Engineer: The target is CueR, a helix-turn-helix transcriptional regulator from Pseudomonadota. The site is a mostly helical surface with adjoining loops, and the binder is a nanobody.

Target sequence: MATQFSISDLAKEFDLTTRAIRFYEDMGLLEPERSGPGGRNRVYSSRDRTRLKLTLRAKRLGLSLTEAKELIDMYDSPRDTGPQLKKFLVVLAEHRQQLESQLADLHATLEEVKTHEKDARTLLAKADKLAQKKGAA

Starting nanobody: EVQLVESGGGLVQPGGSLTLSCAASGFTFSDYDMAWYRQAPGKKRELVAAIDTNGRANYMDSVKGRFTISRDNAKNSVYLQMNSLRAEDTAVYYCARIDHGPRFKISWGQGTLVTVSS

A model of the two together, with the target as the first chain:
């Protein structure tokens, strides 16, 4: 079981570019150790790997990287602080409301498409019937 | 075409202040995270500050408490307020658009020079 990972290891595992992984590091989501000449080699820990996995899950749910970092930092270094949890509940509620609004908009758009399909079929039927009448003479 | 045009650079004394501006065009500005990077002579380009679509900011430790990133989605603009400037802040500052899509990409402006010198 590996306890140390290169940037290439993580890029392959999670199907990411190395540029994305470096950006996540700059944002404070990952904290690799530096080694080699001039500190050029990045060594990522199992904790870094877990944080990256959680970051990608948060992105899949539509959270920003900043929101993802707040969530992950809370679980990674838990404290018994009600104010921090209350603040994070507000962030989650806003995100939930955004998702519910998007779902409602998508449902409305789908109904518009269905209506246009119905109307187009009616017009086609009228056009076909008229063509039949012209040919019947 | 993505276009990012920086302005506000110049010569300033240590302890002074500057405000950098970046005008964005050619994309839906409010959909993208934005950032400021800088590149000092002989050094690699480094992140200074980033701001997400909701206006939440992240800063490198070297500038925390001195720099403030902000955005105005109505003006398609991002700003960097730089206070308590030091000689070490001398660099070309670049506005950046961060595309978090499947192919992670950074789009750059042409940069604006900030020189902190007596």
């Amino acid at each position: 079981m590996a306890t140390q990972f290169s940037i290439s290891d993580l890029a392959k595992e999670f199907d990411l570019t190395t540029r994305a992984i470096r950006f996540y590091e700059d944002m404070g989501l990952l904290e690799p150790e530096r080694s080699g000449p001039g500190g050029r080699n990045r060594v990522y820990s199992s904790r870094d790997r877990t944080r990256l996995k959680l970051t990608l899950r948060a992105k899949r749910l539509g959270l920003s990287l900043t929101e993802a970092k707040e969530l992950i930092d809370m679980y990674d270094s838990p404290r018994d602080t009600g104010p921090q949890l209350k603040k994070f509940l507000v962030v989650l509620a806003e995100h939930r409301q955004q998702l519910e609004s998007q779902l409602a908009d998508l449902h409305a758009t789908l109904e518009e498409v269905k209506t246009h399909e119905k109307d187009a079929r009616t017009l086609l039927a009228k056009a076909d019937k008229l063509a039949q009448k012209k040919g019947a003479a | 075409e993505v276009q990012l045009v920086e302005s506000g650079g110049g010569l300033v004394q240590p302890g002074g202040s500057l405000t950098l501006s970046c005008a964005a065009s050619g994309f839906t500005f409010s959909d993208y995270d934005m950032a400021w990077y800088r590149q000092a002579p002989g050094k690699k380009r480094e992140l200074v500050a980033a701001i997400d679509t909701n206006g939440r900011a992240n800063y490198m430790d070297s500038v925390k408490g001195r720099f403030t990133i902000s955005r105005d989605n109505a003006k398609n603009s991002v700003y960097l307020q730089m206070n308590s400037l030091r000689a070490e802040d001398t660099a070309v500052y670049y506005c950046a658009r961060i595309d978090h899509g499947p192919r992670f990409k950074i789009s750059w402006g042409q940069g604006t020079l900030v020189t902190v010198s007596s």

Analyst: Every structure, gain and loss here is a computed estimate, not a measurement. Numbering runs sequentially along each chain, not by an antibody scheme. Initially, the binder's CDR3 lies against target Arg19, Ala20, Phe23, Lys59 and Leu65, while CDR2 meets Met27, Ser64, Thr66 and Glu70.

Engineer: What happens with D52I in CDR2 and I106F in CDR3?

Analyst: The pair is predicted to be strongly deleterious. Binder Asp52 hydrogen-bonds to target Ser64, and binder Ile106 rests against target Arg19. Isoleucine cannot make that side-chain bond, but the variant has no reliable pose, so the cause is uncertain.

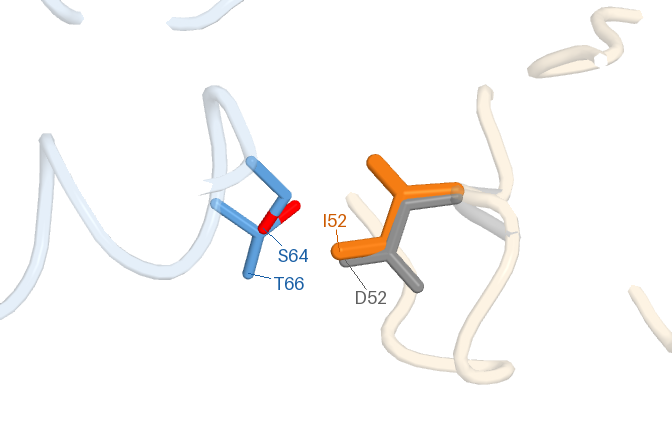
D52I overlaid on the earlier pose near target Ser64 and Thr66, with the old side chain gray, the new one orange and target residues blue. Only one of the repeated predictions is pictured each time, with dashes for its possible hydrogen bonds; a bond that most other predictions lack is treated as absent in the text.

Engineer: And D52S with H100A in CDR3?

Analyst: That comes out far behind the start, with no dependable placement. Alanine removes the binder's His100 ring from target Phe23 and Leu65, and serine shortens the partner of target Ser64. Either could matter.

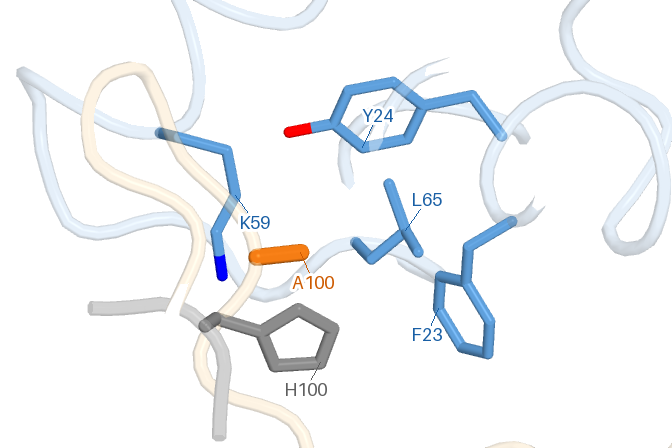
H100A beside target Phe23, Tyr24, Lys59 and Leu65.

Engineer: What about R56H and N58H, both in CDR2?

Analyst: This is a better predicted binder and becomes the baseline. Binder position 56 gives up its salt bridge to target Glu70 but stays against Thr66. Position 58 still contacts target Met27, while its hydrogen bond moves from that residue's backbone to Asp26's. The pose shifts, adding hydrogen bonds from binder Asp52 to the target's Thr66 backbone and from binder Asn54 to target Glu67. Framework Met60 also reaches target Asp26. The gain may come from this reseating.

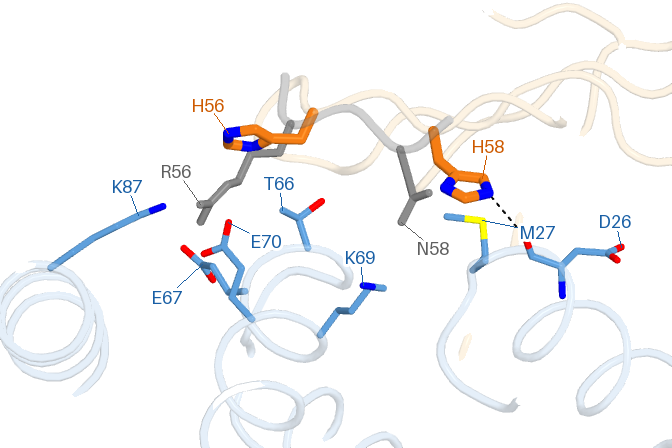
R56H and N58H with target Asp26, Met27, Thr66, Glu67 and Glu70.

Engineer: How do H56R, H58Y and the CDR3 mutation K105E fare?

Analyst: They come out behind in the prediction. Binder Arg56 pairs with target Glu67, binder Tyr58 keeps histidine's contacts, and binder Glu105 only grazes target Arg19. However, the pose moves, separating binder Ala50 from target Met27 and breaking binder Asp52's bonds to target Thr66. Those losses may outweigh the new salt bridge.

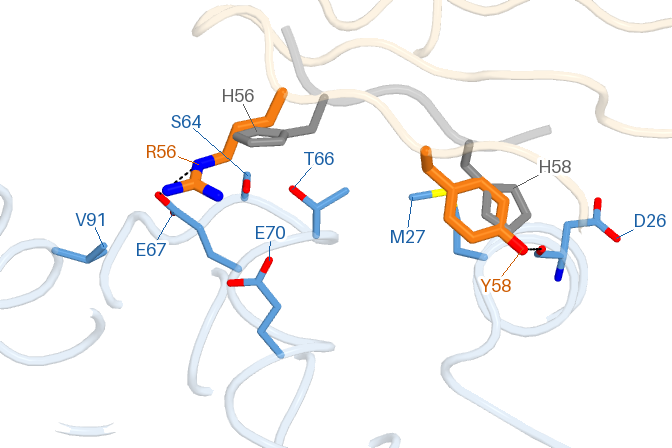
H58Y and H56R with target Asp26, Met27, Thr66 and Glu67.

Engineer: Next is N54D in CDR2, with P102L and I106T in CDR3.

Analyst: The result is a poorer predicted binder. Binder Asp54 hydrogen-bonds to target Ser64 but puts a negative charge beside Glu67, the asparagine's former partner, so repulsion is plausible. Binder Leu102 remains peripheral, while Thr106 and Phe104 both lose packing against target Arg19.

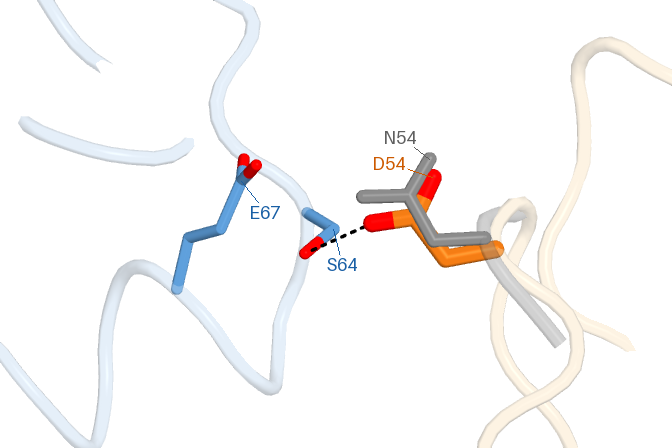
N54D near target Ser64 and Glu67.

Engineer: What do A57T and H58N do in CDR2?

Analyst: They are predicted to be deleterious. Binder Asn58 stays against target Met27 but lacks the bond to Asp26's backbone, and binder Thr57 adds little contact. The hydrogen bonds to target Thr66 and Glu67 also disappear, suggesting that the whole loop sits less well.

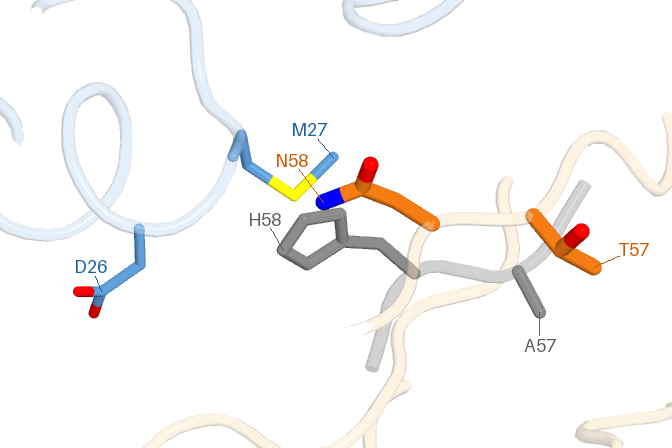
H58N and A57T with target Asp26 and Met27.

Engineer: And H56G with H100Q?

Analyst: This round comes out ahead in the prediction, and both mutations join the baseline. Binder Gly56 only brushes target Thr66, so a large side chain seems dispensable there. Binder Gln100 keeps the hydrogen bond that histidine now makes to target Tyr24, trades ring packing on Phe23 and Tyr24 for contact with Leu65, and bonds through its backbone to Lys59. Neither mutation can be credited alone.

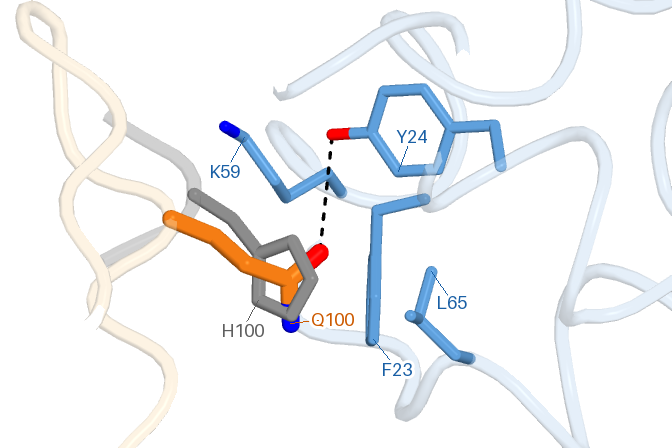
H100Q among target Phe23, Tyr24, Lys59 and Leu65.

Engineer: How about A57Y, I98Y and P102V?

Analyst: That is a much poorer predicted binder, without a trustworthy pose. Binder Ala57 and Pro102 are marginal contacts, whereas Ile98 in CDR3 sits against target Phe23. Tyrosine may be too bulky there, though the other mutations could contribute.

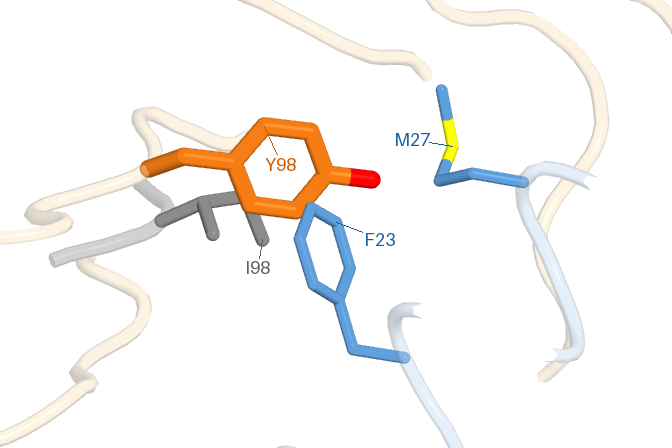
I98Y beside target Phe23 and Met27.

Engineer: What if N54D accompanies F104H in CDR3?

Analyst: The prediction puts it far behind, and its placement is unresolved. Binder Phe104 lies across target Arg19, Ala20 and Phe23, a patch that a smaller, more polar ring may cover poorly. Binder Asp54 again risks repelling target Glu67.

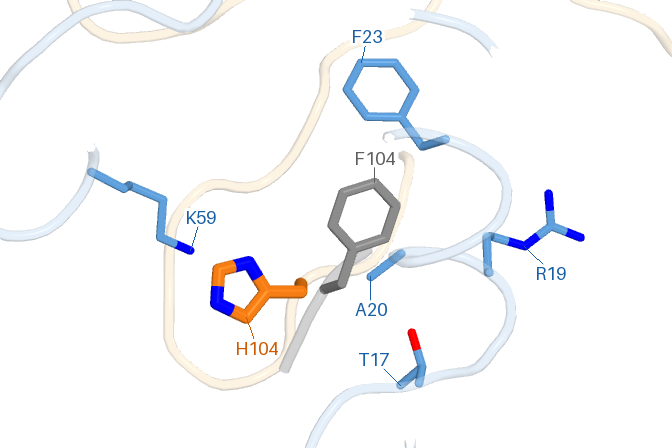
F104H overlaid on the earlier pose near target Arg19, Ala20 and Phe23.

Engineer: What about D33R in CDR1 with I98L?

Analyst: Together they are predicted to be strongly deleterious. Binder Asp33 scarcely reaches target Leu65, but arginine adds bulk and reverses its charge. Leucine changes the branching that meets target Phe23. With no reliable pose, the contacts cannot settle the cause.

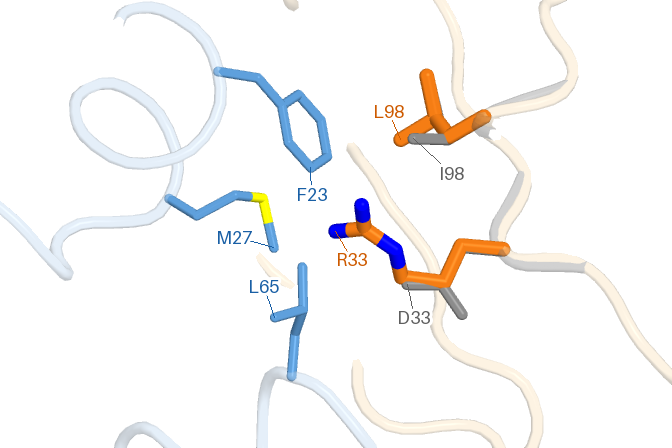
D33R and I98L overlaid on the earlier pose with target Phe23, Met27 and Leu65.

Engineer: And H58Q with F104K?

Analyst: Predicted binding is far poorer, and no convincing complex emerges. The binder's rings against target Met27 and Phe23 give way to flexible polar chains, and the lysine might also repel target Arg19.

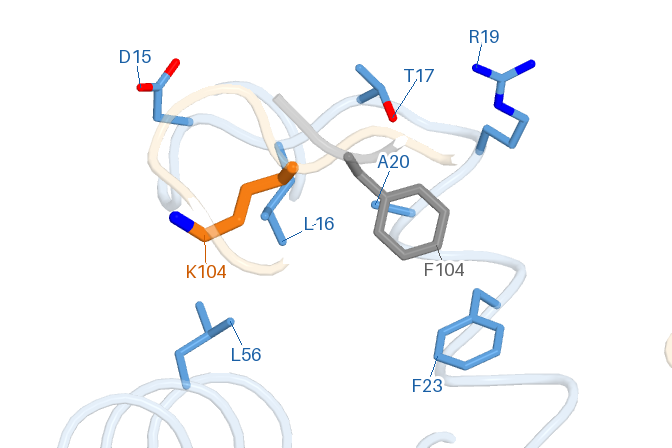
F104K with target Thr17, Arg19, Ala20 and Phe23.

Engineer: How does Q100F with F104Y compare?

Analyst: It falls far behind in the prediction. Binder Phe100 contacts target Phe23, Tyr24 and Lys59 but loses glutamine's hydrogen bonds. Binder Tyr104 leaves the phenylalanine's patch for target Leu16. New contacts, including a salt bridge from binder Asp33 to target Lys59, apparently do not compensate.

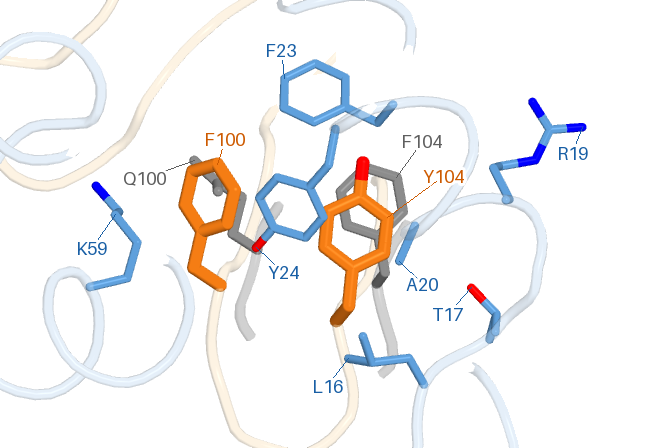
F104Y and Q100F with target Leu16, Arg19, Phe23, Tyr24 and Lys59.

Engineer: What comes of A50I, G101N and F104Q?

Analyst: They make a much poorer predicted binder, with no credible pose. Glutamine removes the aromatic ring at binder position 104, and isoleucine in CDR2 may crowd target Met27. Binder Gly101 has no lasting contact, though replacing it could restrict CDR3's shape.

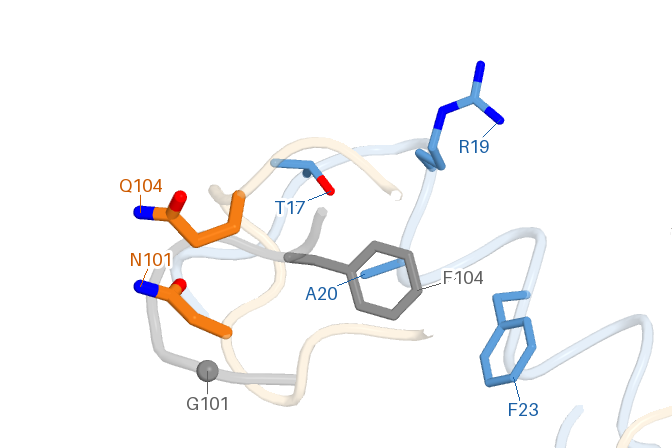
F104Q and G101N overlaid on the earlier pose near target Thr17, Arg19, Ala20 and Phe23.

Engineer: And N54R, Q100D and R103S?

Analyst: These are predicted to be beneficial, and all enter the baseline. Binder Arg54 replaces a hydrogen bond to target Glu67 with a salt bridge and also bonds to Gly62's backbone. Binder Asp100 retains the hydrogen bonds to target Tyr24 and Lys59 and adds a salt bridge to that lysine. Position 103 makes no stable contact before or after. Charge matching is a likely explanation, although no mutation is isolated.

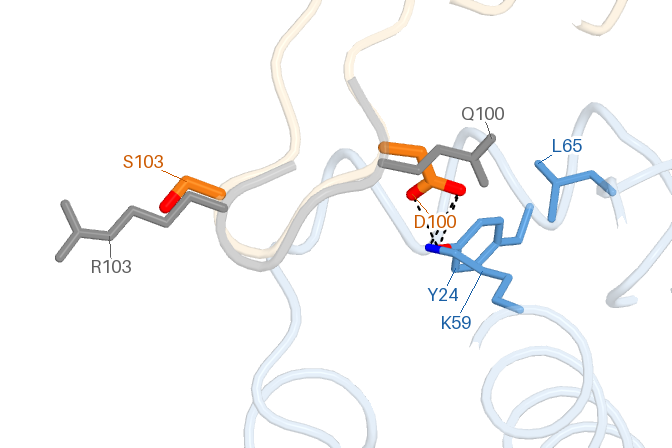
Q100D and R103S with target Tyr24, Lys59 and Leu65.

Engineer: What about R54K, I98P and D100K?

Analyst: The combination comes out far behind in the prediction. Binder Lys54 keeps the salt bridge to target Glu67 but loses the bond to Gly62. Binder Pro98 still meets target Phe23, though it may constrain the loop. Binder Lys100 loses all steady contact, plausibly repelled by target Lys59.

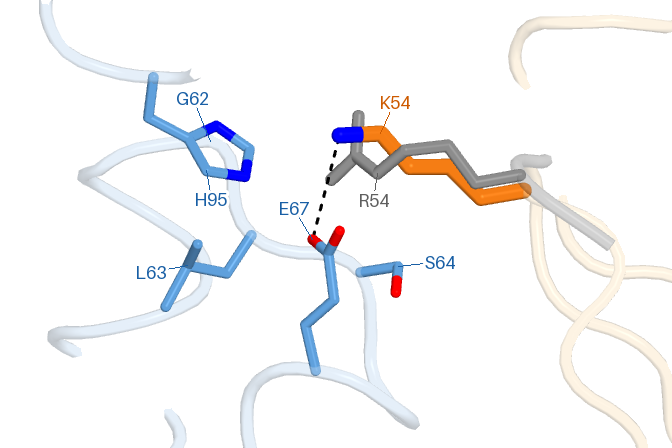
R54K near target Gly62, Ser64 and Glu67.

Engineer: Which design is best overall?

Analyst: The one carrying N54R, R56G, N58H, H100D and R103S relative to the start. It is a far better predicted binder, with moderate confidence in its modelled interface.

Final sequence: EVQLVESGGGLVQPGGSLTLSCAASGFTFSDYDMAWYRQAPGKKRELVAAIDTRGGAHYMDSVKGRFTISRDNAKNSVYLQMNSLRAEDTAVYYCARIDDGPSFKISWGQGTLVTVSS

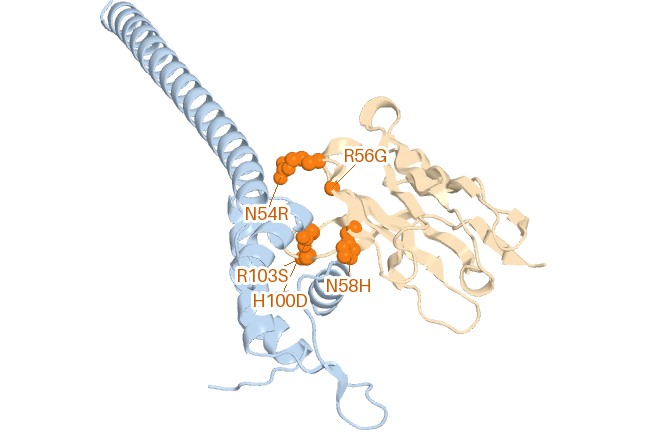
The final complex, with the target pale blue, the binder pale orange and side chains that differ from the start as orange spheres.

Engineer: So what does this target want from a binder?

Analyst: The predictions favor hydrophobic packing flanked by matched charges. Binder Ile98, Phe104 and Ile106 cover the target's Arg19, Ala20 and Phe23, while binder Leu47, Ala50 and Met60 lie against target Asp26 and Met27. Around these, the favored binder has arginine at 54 facing target Glu67, aspartate at 100 facing target Lys59 and Tyr24, Asp52 bonding to target Ser64 and Thr66, and His58 bonding to the target's Asp26 backbone. Position 56 can be small.

The predictions argue against a negative charge at 54, a positive charge or nonpolar side chain at 100, and replacing Asp52, Ile98 or Phe104, even with similar residues. Because every round combines mutations, each of these preferences remains an inference.